Nanobody design against a Syntrophus response regulator receiver domain

The target was a response regulator receiver domain protein from an unclassified Syntrophus, and the sequence used may be one domain of a longer chain.

Target sequence: MLKILLVRRDADSLSSLSSALGGYKEVELETASSGEEALTLLSGRTADLVVADENLGDMTGIELSRRLVNVNPMINCAVVSSLSPEEFHEATEGLGIMSQLPEHSTAHDAEIVISTLKCIKGILD

Starting nanobody (VHH): QVQLQESGGGLVQAGGSLRLSCAASGNTISSYRMGWYRQAPGKEREFVAGINDDVTTYADSVKGRFTISRDNAKNTVYLQMNSLKPEDTAVYYCAAKSYDSPKEYWGQGTQVTVSS

In silico complex, binder last:
Amino acid sequence: MLKILLVRRDADSLSSLSSALGGYKEVELETASSGEEALTLLSGRTADLVVADENLGDMTGIELSRRLVNVNPMINCAVVSSLSPEEFHEATEGLGIMSQLPEHSTAHDAEIVISTLKCIKGILD
Amino acid sequence: QVQLQESGGGLVQAGGSLRLSCAASGNTISSYRMGWYRQAPGKEREFVAGINDDVTTYADSVKGRFTISRDNAKNTVYLQMNSLKPEDTAVYYCAAKSYDSPKEYWGQGTQVTVSS
């Protein structure tokens, strides 16, 4: 079971990605509506992946990924960002981010996220 | 890039203690976030403890009983397990996670068996 926490400000944000992720049998999908809510949840339980929207209201997805290192350093992050790949790499240097996601992430992006997470977790069969 | 080898597992009575070691080679552990996971038969692998620099994190089921630490000079990460319970029976895995990429590295695991 892959435990994924989707963090987005509004229930309508990332709806295509959320629906696609929730369709995988091996995925247990939970949601949080802010960076602080996500940090609070993850201090009491763990996740395999945090998927963070670009702007969470209280912080950016990149800032959340930075804060997560001090809550549970083994959690993977995928972050929605409109930055160029080069700018994103510079902004997230040292964080080991799993994936940069496009603003309008789709079911295809969910497929890539799940396959990447499985590879990282050693679920290669 | 880094190879991890766990040791220190074994059979212990409930209430007892064990200390697991994770020796790293091929790179220094200071270049990684380090953690311990465990997997009981028929169950999913679960997070136990993690360390990033000097910040430690624990699963709720082990808080107050287990302590993760590292010795950079010996390139080794430890898991001190106290007040062991039968439900702690599992194969324990050491893991390293790169700071600058999503790559994870895993040891082969060491068996811990806690008898009642």

The site on the target centred on the stretch from Val69 to Asn76, which runs from a helix through a loop into a strand. It also took in the Gly94 to Met98 loop, helical Ile120 and Lys121, the Ser43 to Thr46 segment and the N-terminus.

All structures and binding effects described here were computed, and none was measured. Numbering is sequential along each chain and follows no antibody scheme. In each round a script mutated the parent sequence, meaning the best design up to that point.

1. G50N and T57L, both in CDR2, together ranked lower than the starting design and were dropped. Asn50 rested against target Pro73, which the glycine had only grazed. Leu57, having no hydroxyl, lost the threonine's hydrogen bond to the backbone of target Val71 and most of its contact with Val71 and Asn72. Binder Arg33 also lost its bond to the Pro73 backbone.

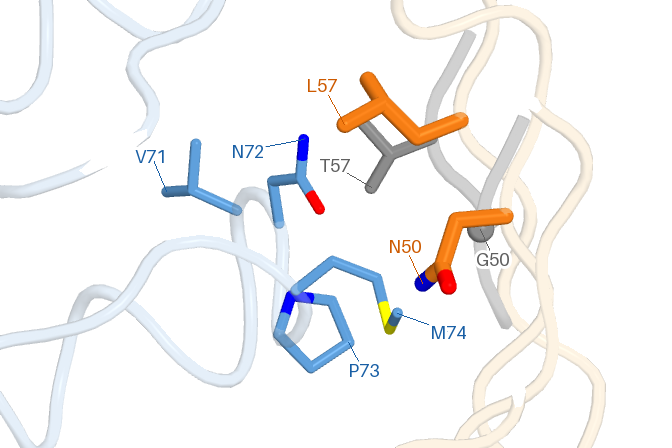
T57L and G50N are shown with old side chains in gray, new ones in orange, and target Val71, Asn72, Pro73 and Met74 in blue. Each close-up shows one of several predicted models, with close polar atoms joined by dashes; the text goes by what most predictions agree on, which may be fewer bonds.

2. With M34V, T57S and E104F, the modelled interface improved, and all three entered the parent sequence. In CDR3, Phe104 gave up the glutamate's salt bridge to target Lys121 and hydrogen bond to Asn76, but lay against Met74 as well as Ile120. Ser57 kept the bond to target Val71, and Val34 in CDR1 remained peripheral. Binder Asp100 and Pro102 gained hydrogen bonds to target Gly94 and Asn76, respectively. An aromatic ring plausibly suited the nonpolar patch, although its contribution was not isolated.

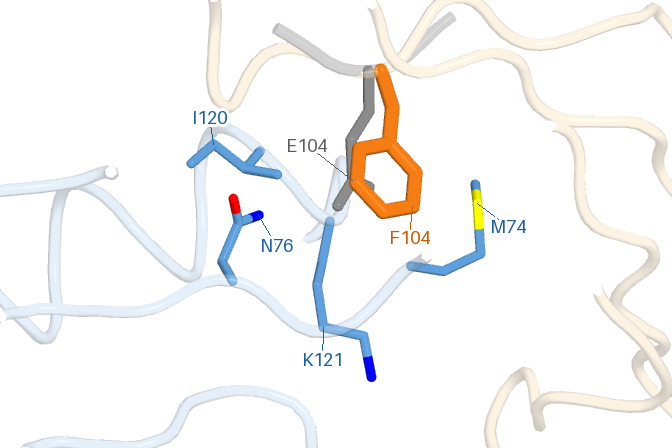
E104F is shown with target Met74, Asn76, Ile120 and Lys121.

3. Y99H in CDR3 scored above the parent sequence and was kept. Histidine preserved the main-chain hydrogen bonds to target Leu95 and Gly96, which need no particular side chain. The tyrosine's contact with target Gly94 disappeared, as did that of binder Asn52 with target Val69, so the contacts did not explain the gain.

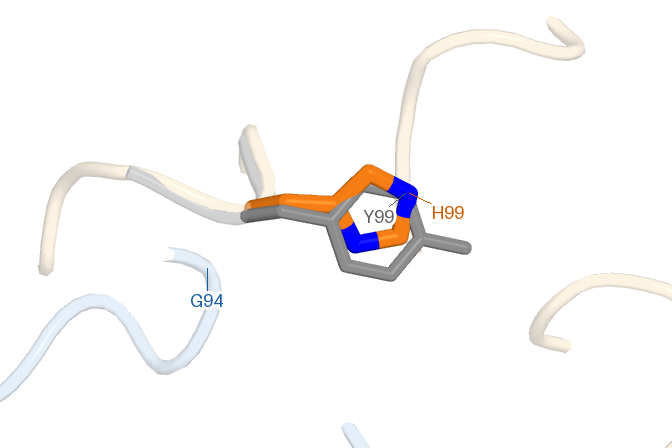
Y99H is shown beside target Gly94.

4. G35Y in CDR1 was computed to be highly unfavorable and was discarded. Gly35 had lain just within reach of target Met74, and the variant could not be placed reliably on the target. A bulky ring may not have fitted where there had been no side chain.

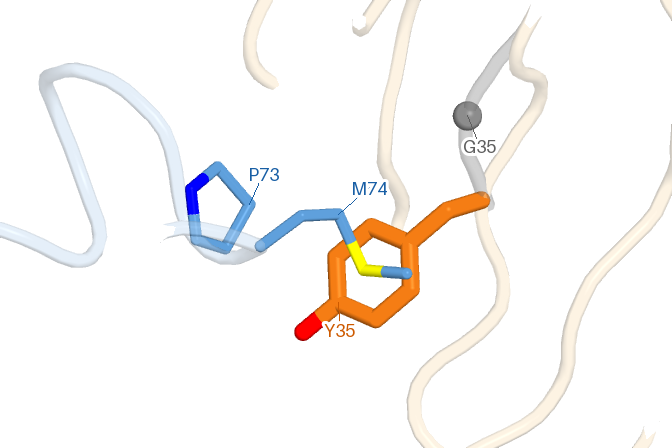
G35Y is shown with target Pro73 and Met74.

5. Predicted binding was weaker with V34S, V55I and D100P, so the parent sequence stood. Ser34 still only brushed target Met74, and Ile55 met Asn70 as valine had. Pro100 lost the aspartate's hydrogen bond to the backbone of target Gly94, while binder His99 and Pro102 lost bonds to target Leu95 and Asn76. Proline may have distorted CDR3, though the other mutations could have contributed.

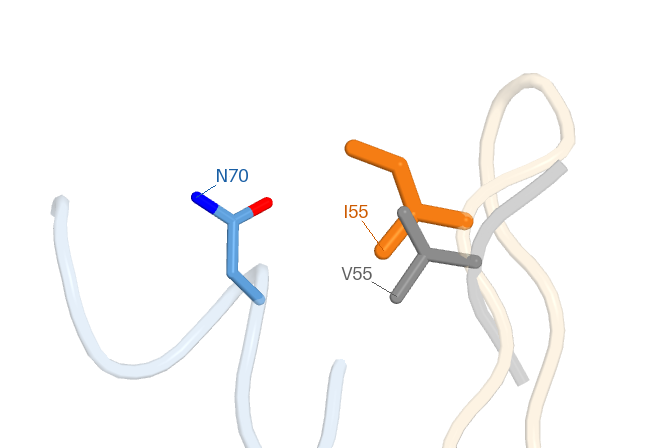
V55I is shown beside target Asn70.

6. The CDR3 pair A95M and D100H ranked far lower and was not kept. Met95 pressed against target Met74, which alanine had scarcely reached, and His100 exchanged the bond to target Gly94 for glancing contacts. Binder framework residues Phe47, Asp60 and Lys63 lost their hold on the target's Ser43 to Thr46 segment. Despite some new contacts elsewhere, this suggested that added bulk had shifted the nanobody.

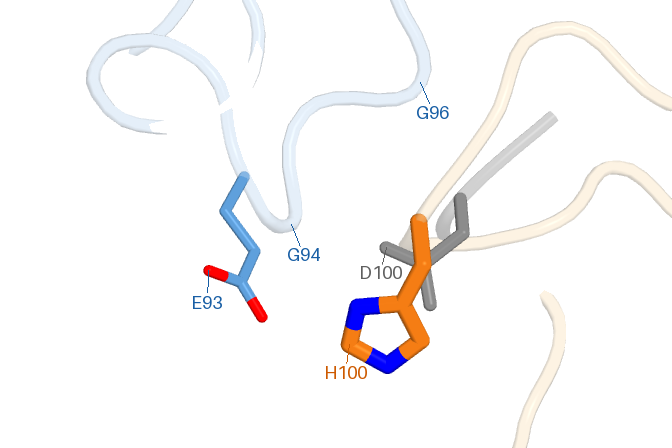
D100H is shown with target Glu93, Gly94 and Gly96.

7. With V55M and A95K, the modelled interface deteriorated sharply, and both were dropped. Met55 retained little of the valine's contact with target Asn70. Lys95 reached target Met74, bringing a charge against a nonpolar side chain, which was probably costly. Binder Lys63 and His99 lost hydrogen bonds to target Ser43 and Leu95.

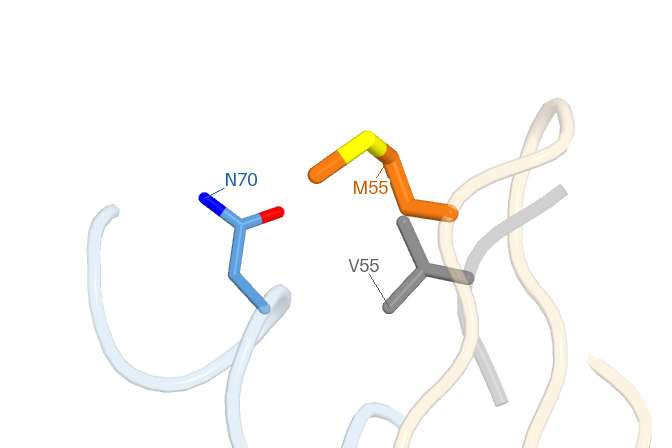
V55M is shown beside target Asn70.

8. K97H in CDR3 scored far below the parent sequence and was rejected. Like lysine, histidine touched target Met74 and hydrogen-bonded to Asn76, but binder Pro102 and Lys63 lost their bonds to target Asn76 and Ser43. These changes only partly explained so large a drop. The length, flexibility or charge of lysine may have mattered.

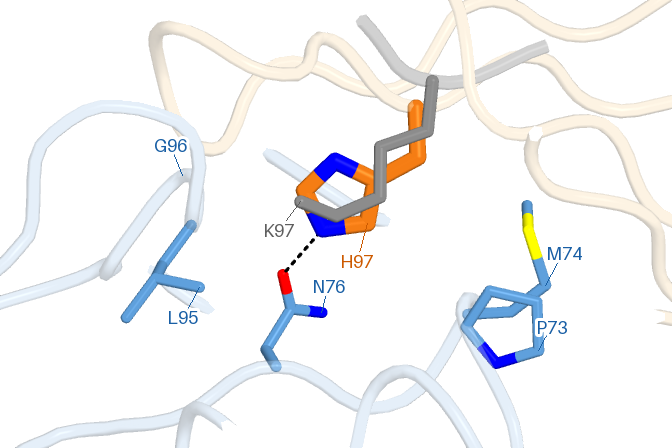
K97H is shown with target Pro73, Met74, Asn76, Leu95 and Gly96.

9. G35R, G50S and S101N, one in each CDR, made predicted binding much weaker and were discarded. The original residues had lightly touched target Met74, Pro73 and Gly96, respectively. No dependable model of the new complex emerged. Crowding at binder position 35 would agree with round 4, but could not be separated from the other changes.

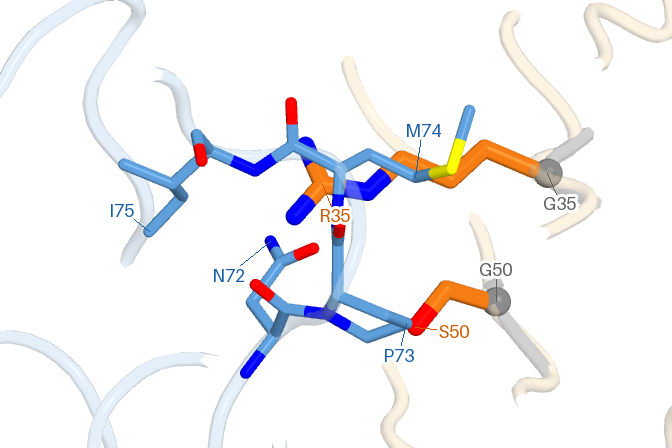
G35R and G50S are shown with the variant laid onto the parent sequence's pose, near target Asn72, Pro73, Met74 and Ile75.

10. K97N ranked far lower, so lysine stayed. Lys97 had lain along target Met74 while bonding to Asn76, whereas the variant's position on the target was uncertain. Asparagine and histidine can both form hydrogen bonds, so this round and round 8 suggested that the position also needed the reach or positive charge of lysine.

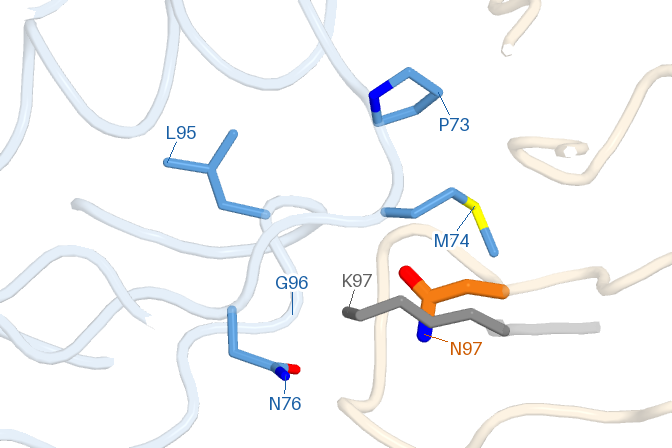
K97N is shown with target Pro73, Met74, Asn76, Leu95 and Gly96.

11. The combination of G35V, V55L and S57W was computed to be strongly unfavorable and was set aside. In the parent sequence, Val55 met target Asn70, and Ser57 was by now only loosely against Val71, Asn72 and Pro73. Every mutation added bulk, making crowding plausible, but the variant gave no trustworthy arrangement from which to read contacts.

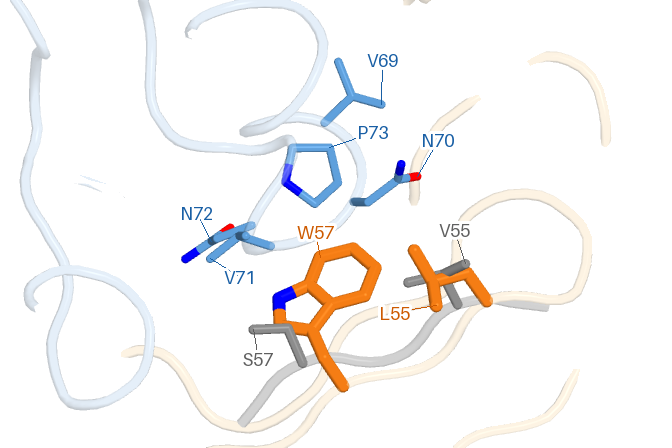
S57W and V55L are shown along target Val69 to Pro73.

12. R33Y, G35S and A95T scored far below the parent sequence, and none was retained. Arg33 in CDR1 had rested on target Val69 and Pro73 and hydrogen-bonded to the backbones of Pro73, Gly94 and Leu95, a network that tyrosine was unlikely to reproduce. The other mutations enlarged small residues near target Met74. The complex could not be modelled with confidence, and the cause remained unassigned.

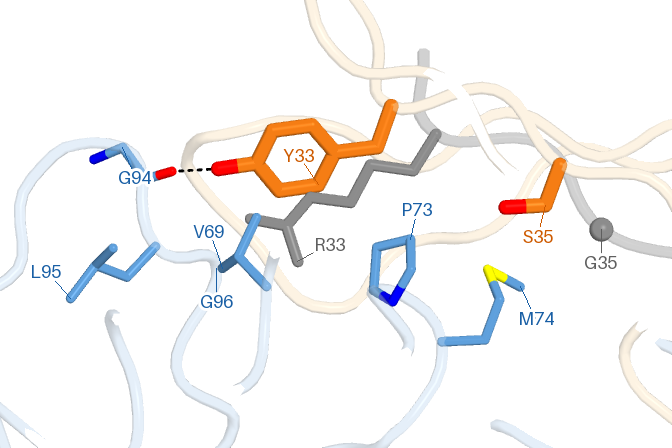
R33Y and G35S are shown with target Val69, Pro73, Met74 and Gly94 to Gly96.

13. Predicted binding was stronger with D54V and K103N, and both joined the parent sequence. Neither original residue had made steady contact. Val54 in CDR2 now settled against target Asn70, while Asn103 in CDR3 only skimmed Ile120. Binder Arg45, Asn52 and Trp106 gained hydrogen bonds to target Lys121, Val69 and Ile120, respectively, although binder Asp60 left target Gly44. The benefit may have come from either mutation or from this wider adjustment.

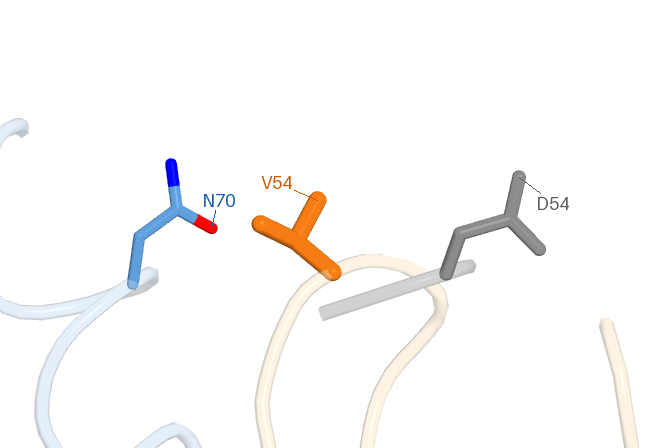
D54V is shown beside target Asn70.

14. A95I caused the modelled interface to deteriorate greatly and was dropped. Isoleucine made fuller contact with target Met74, but binder Val54 left target Asn70, and binder Arg45 and Pro102 lost their bonds to target Lys121 and Asn76. This single mutation supported what the methionine, lysine and threonine variants had suggested: a larger residue here probably kept the surrounding interface from seating.

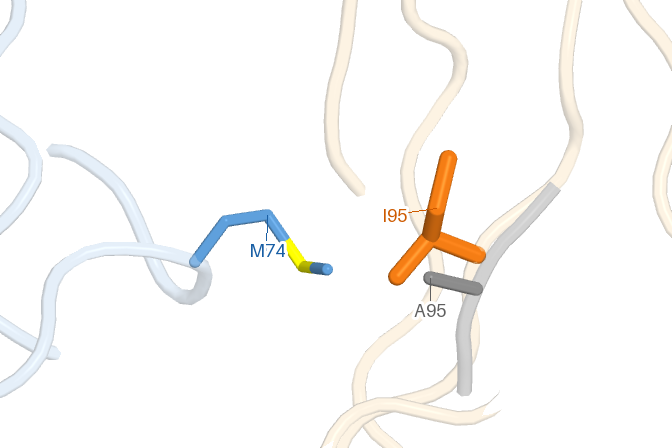
A95I is shown beside target Met74.

15. I51L, N52Y and V55R, all in CDR2, ranked far lower and were not carried forward. Leu51 remained marginal, and Arg55 added a hydrogen bond to target Asn70. Tyr52 covered target Val69 and Pro73 but lost the asparagine's bond to the Val69 backbone. The contacts gained in round 13 by binder Arg45, Val54 and Trp106 also vanished, apparently outweighing gains at Tyr37 and Ser57.

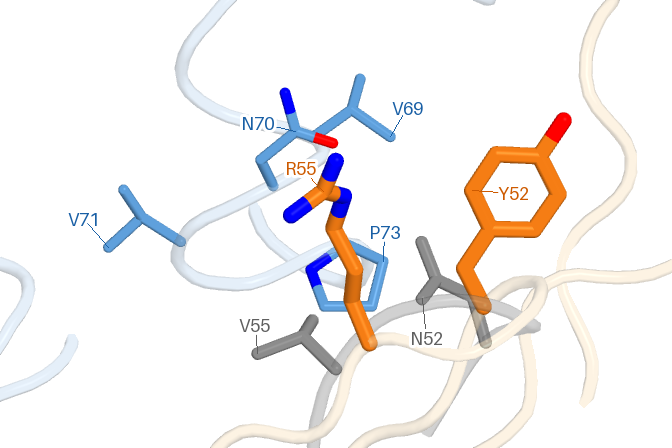
N52Y and V55R are shown with target Val69, Asn70, Val71 and Pro73.

16. G50L and N52W gave much weaker predicted binding, leaving the parent sequence unchanged. Leu50 lay against target Asn72, Pro73 and Met74, where glycine had made little contact, and Trp52 replaced the bond to target Val69 with packing. Binder Arg33 lost its contact with Val69 and its bonds to target Gly94 and Leu95, perhaps because the larger side chains displaced it.

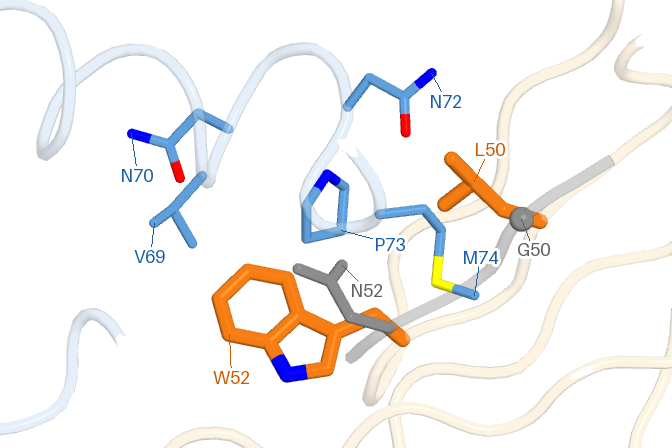
N52W and G50L are shown with target Val69, Asn70, Asn72, Pro73 and Met74.

The best design overall came from round 13 and carried M34V, D54V, T57S, Y99H, K103N and E104F. It ranked far higher than the start, and its interface was predicted with confidence.

Final sequence: QVQLQESGGGLVQAGGSLRLSCAASGNTISSYRVGWYRQAPGKEREFVAGINDVVTSYADSVKGRFTISRDNAKNTVYLQMNSLKPEDTAVYYCAAKSHDSPNFYWGQGTQVTVSS

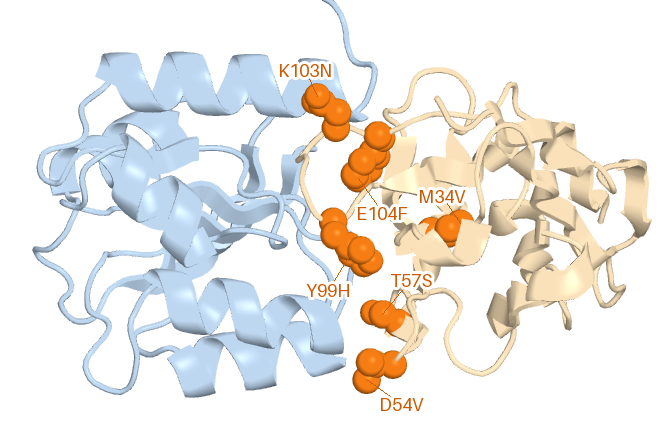
The whole final complex is shown with the target in pale blue, the binder in pale orange and the side chains that differ from the start as orange spheres.

The predictions favored a binder that surrounded target Pro73 and Met74 while hydrogen-bonding to the exposed backbone nearby. Binder Arg33 bridged the target's Pro73 and Gly94 loops, the long Lys97 reached target Met74, Asn76 and Gly96, and the compact amide of Asn52 bonded to target Val69. His99 and Pro102 in CDR3 attached through their main chains. Nonpolar contact came from binder Phe47 and Phe104 around target Met74, with Phe104 also meeting Ile120, and from binder Val54 and Val55 at target Asn70. Framework residues Glu44, Arg45, Lys63 and Trp106 supplied hydrogen bonds at the edges.

The predictions also favored keeping binder Gly35, Gly50, Ser57 and Ala95 small. Single mutations supported this at positions 35 and 95, whereas the evidence at 50 and 57 came only from combinations. The changes to avoid were added bulk at those positions, shorter replacements for Lys97 and, less certainly, aromatic residues at 33 or 52 and the loss of Asp100. Extra contact with target Pro73 or Met74 was generally computed to be unfavorable when it came at the cost of the surrounding backbone hydrogen bonds.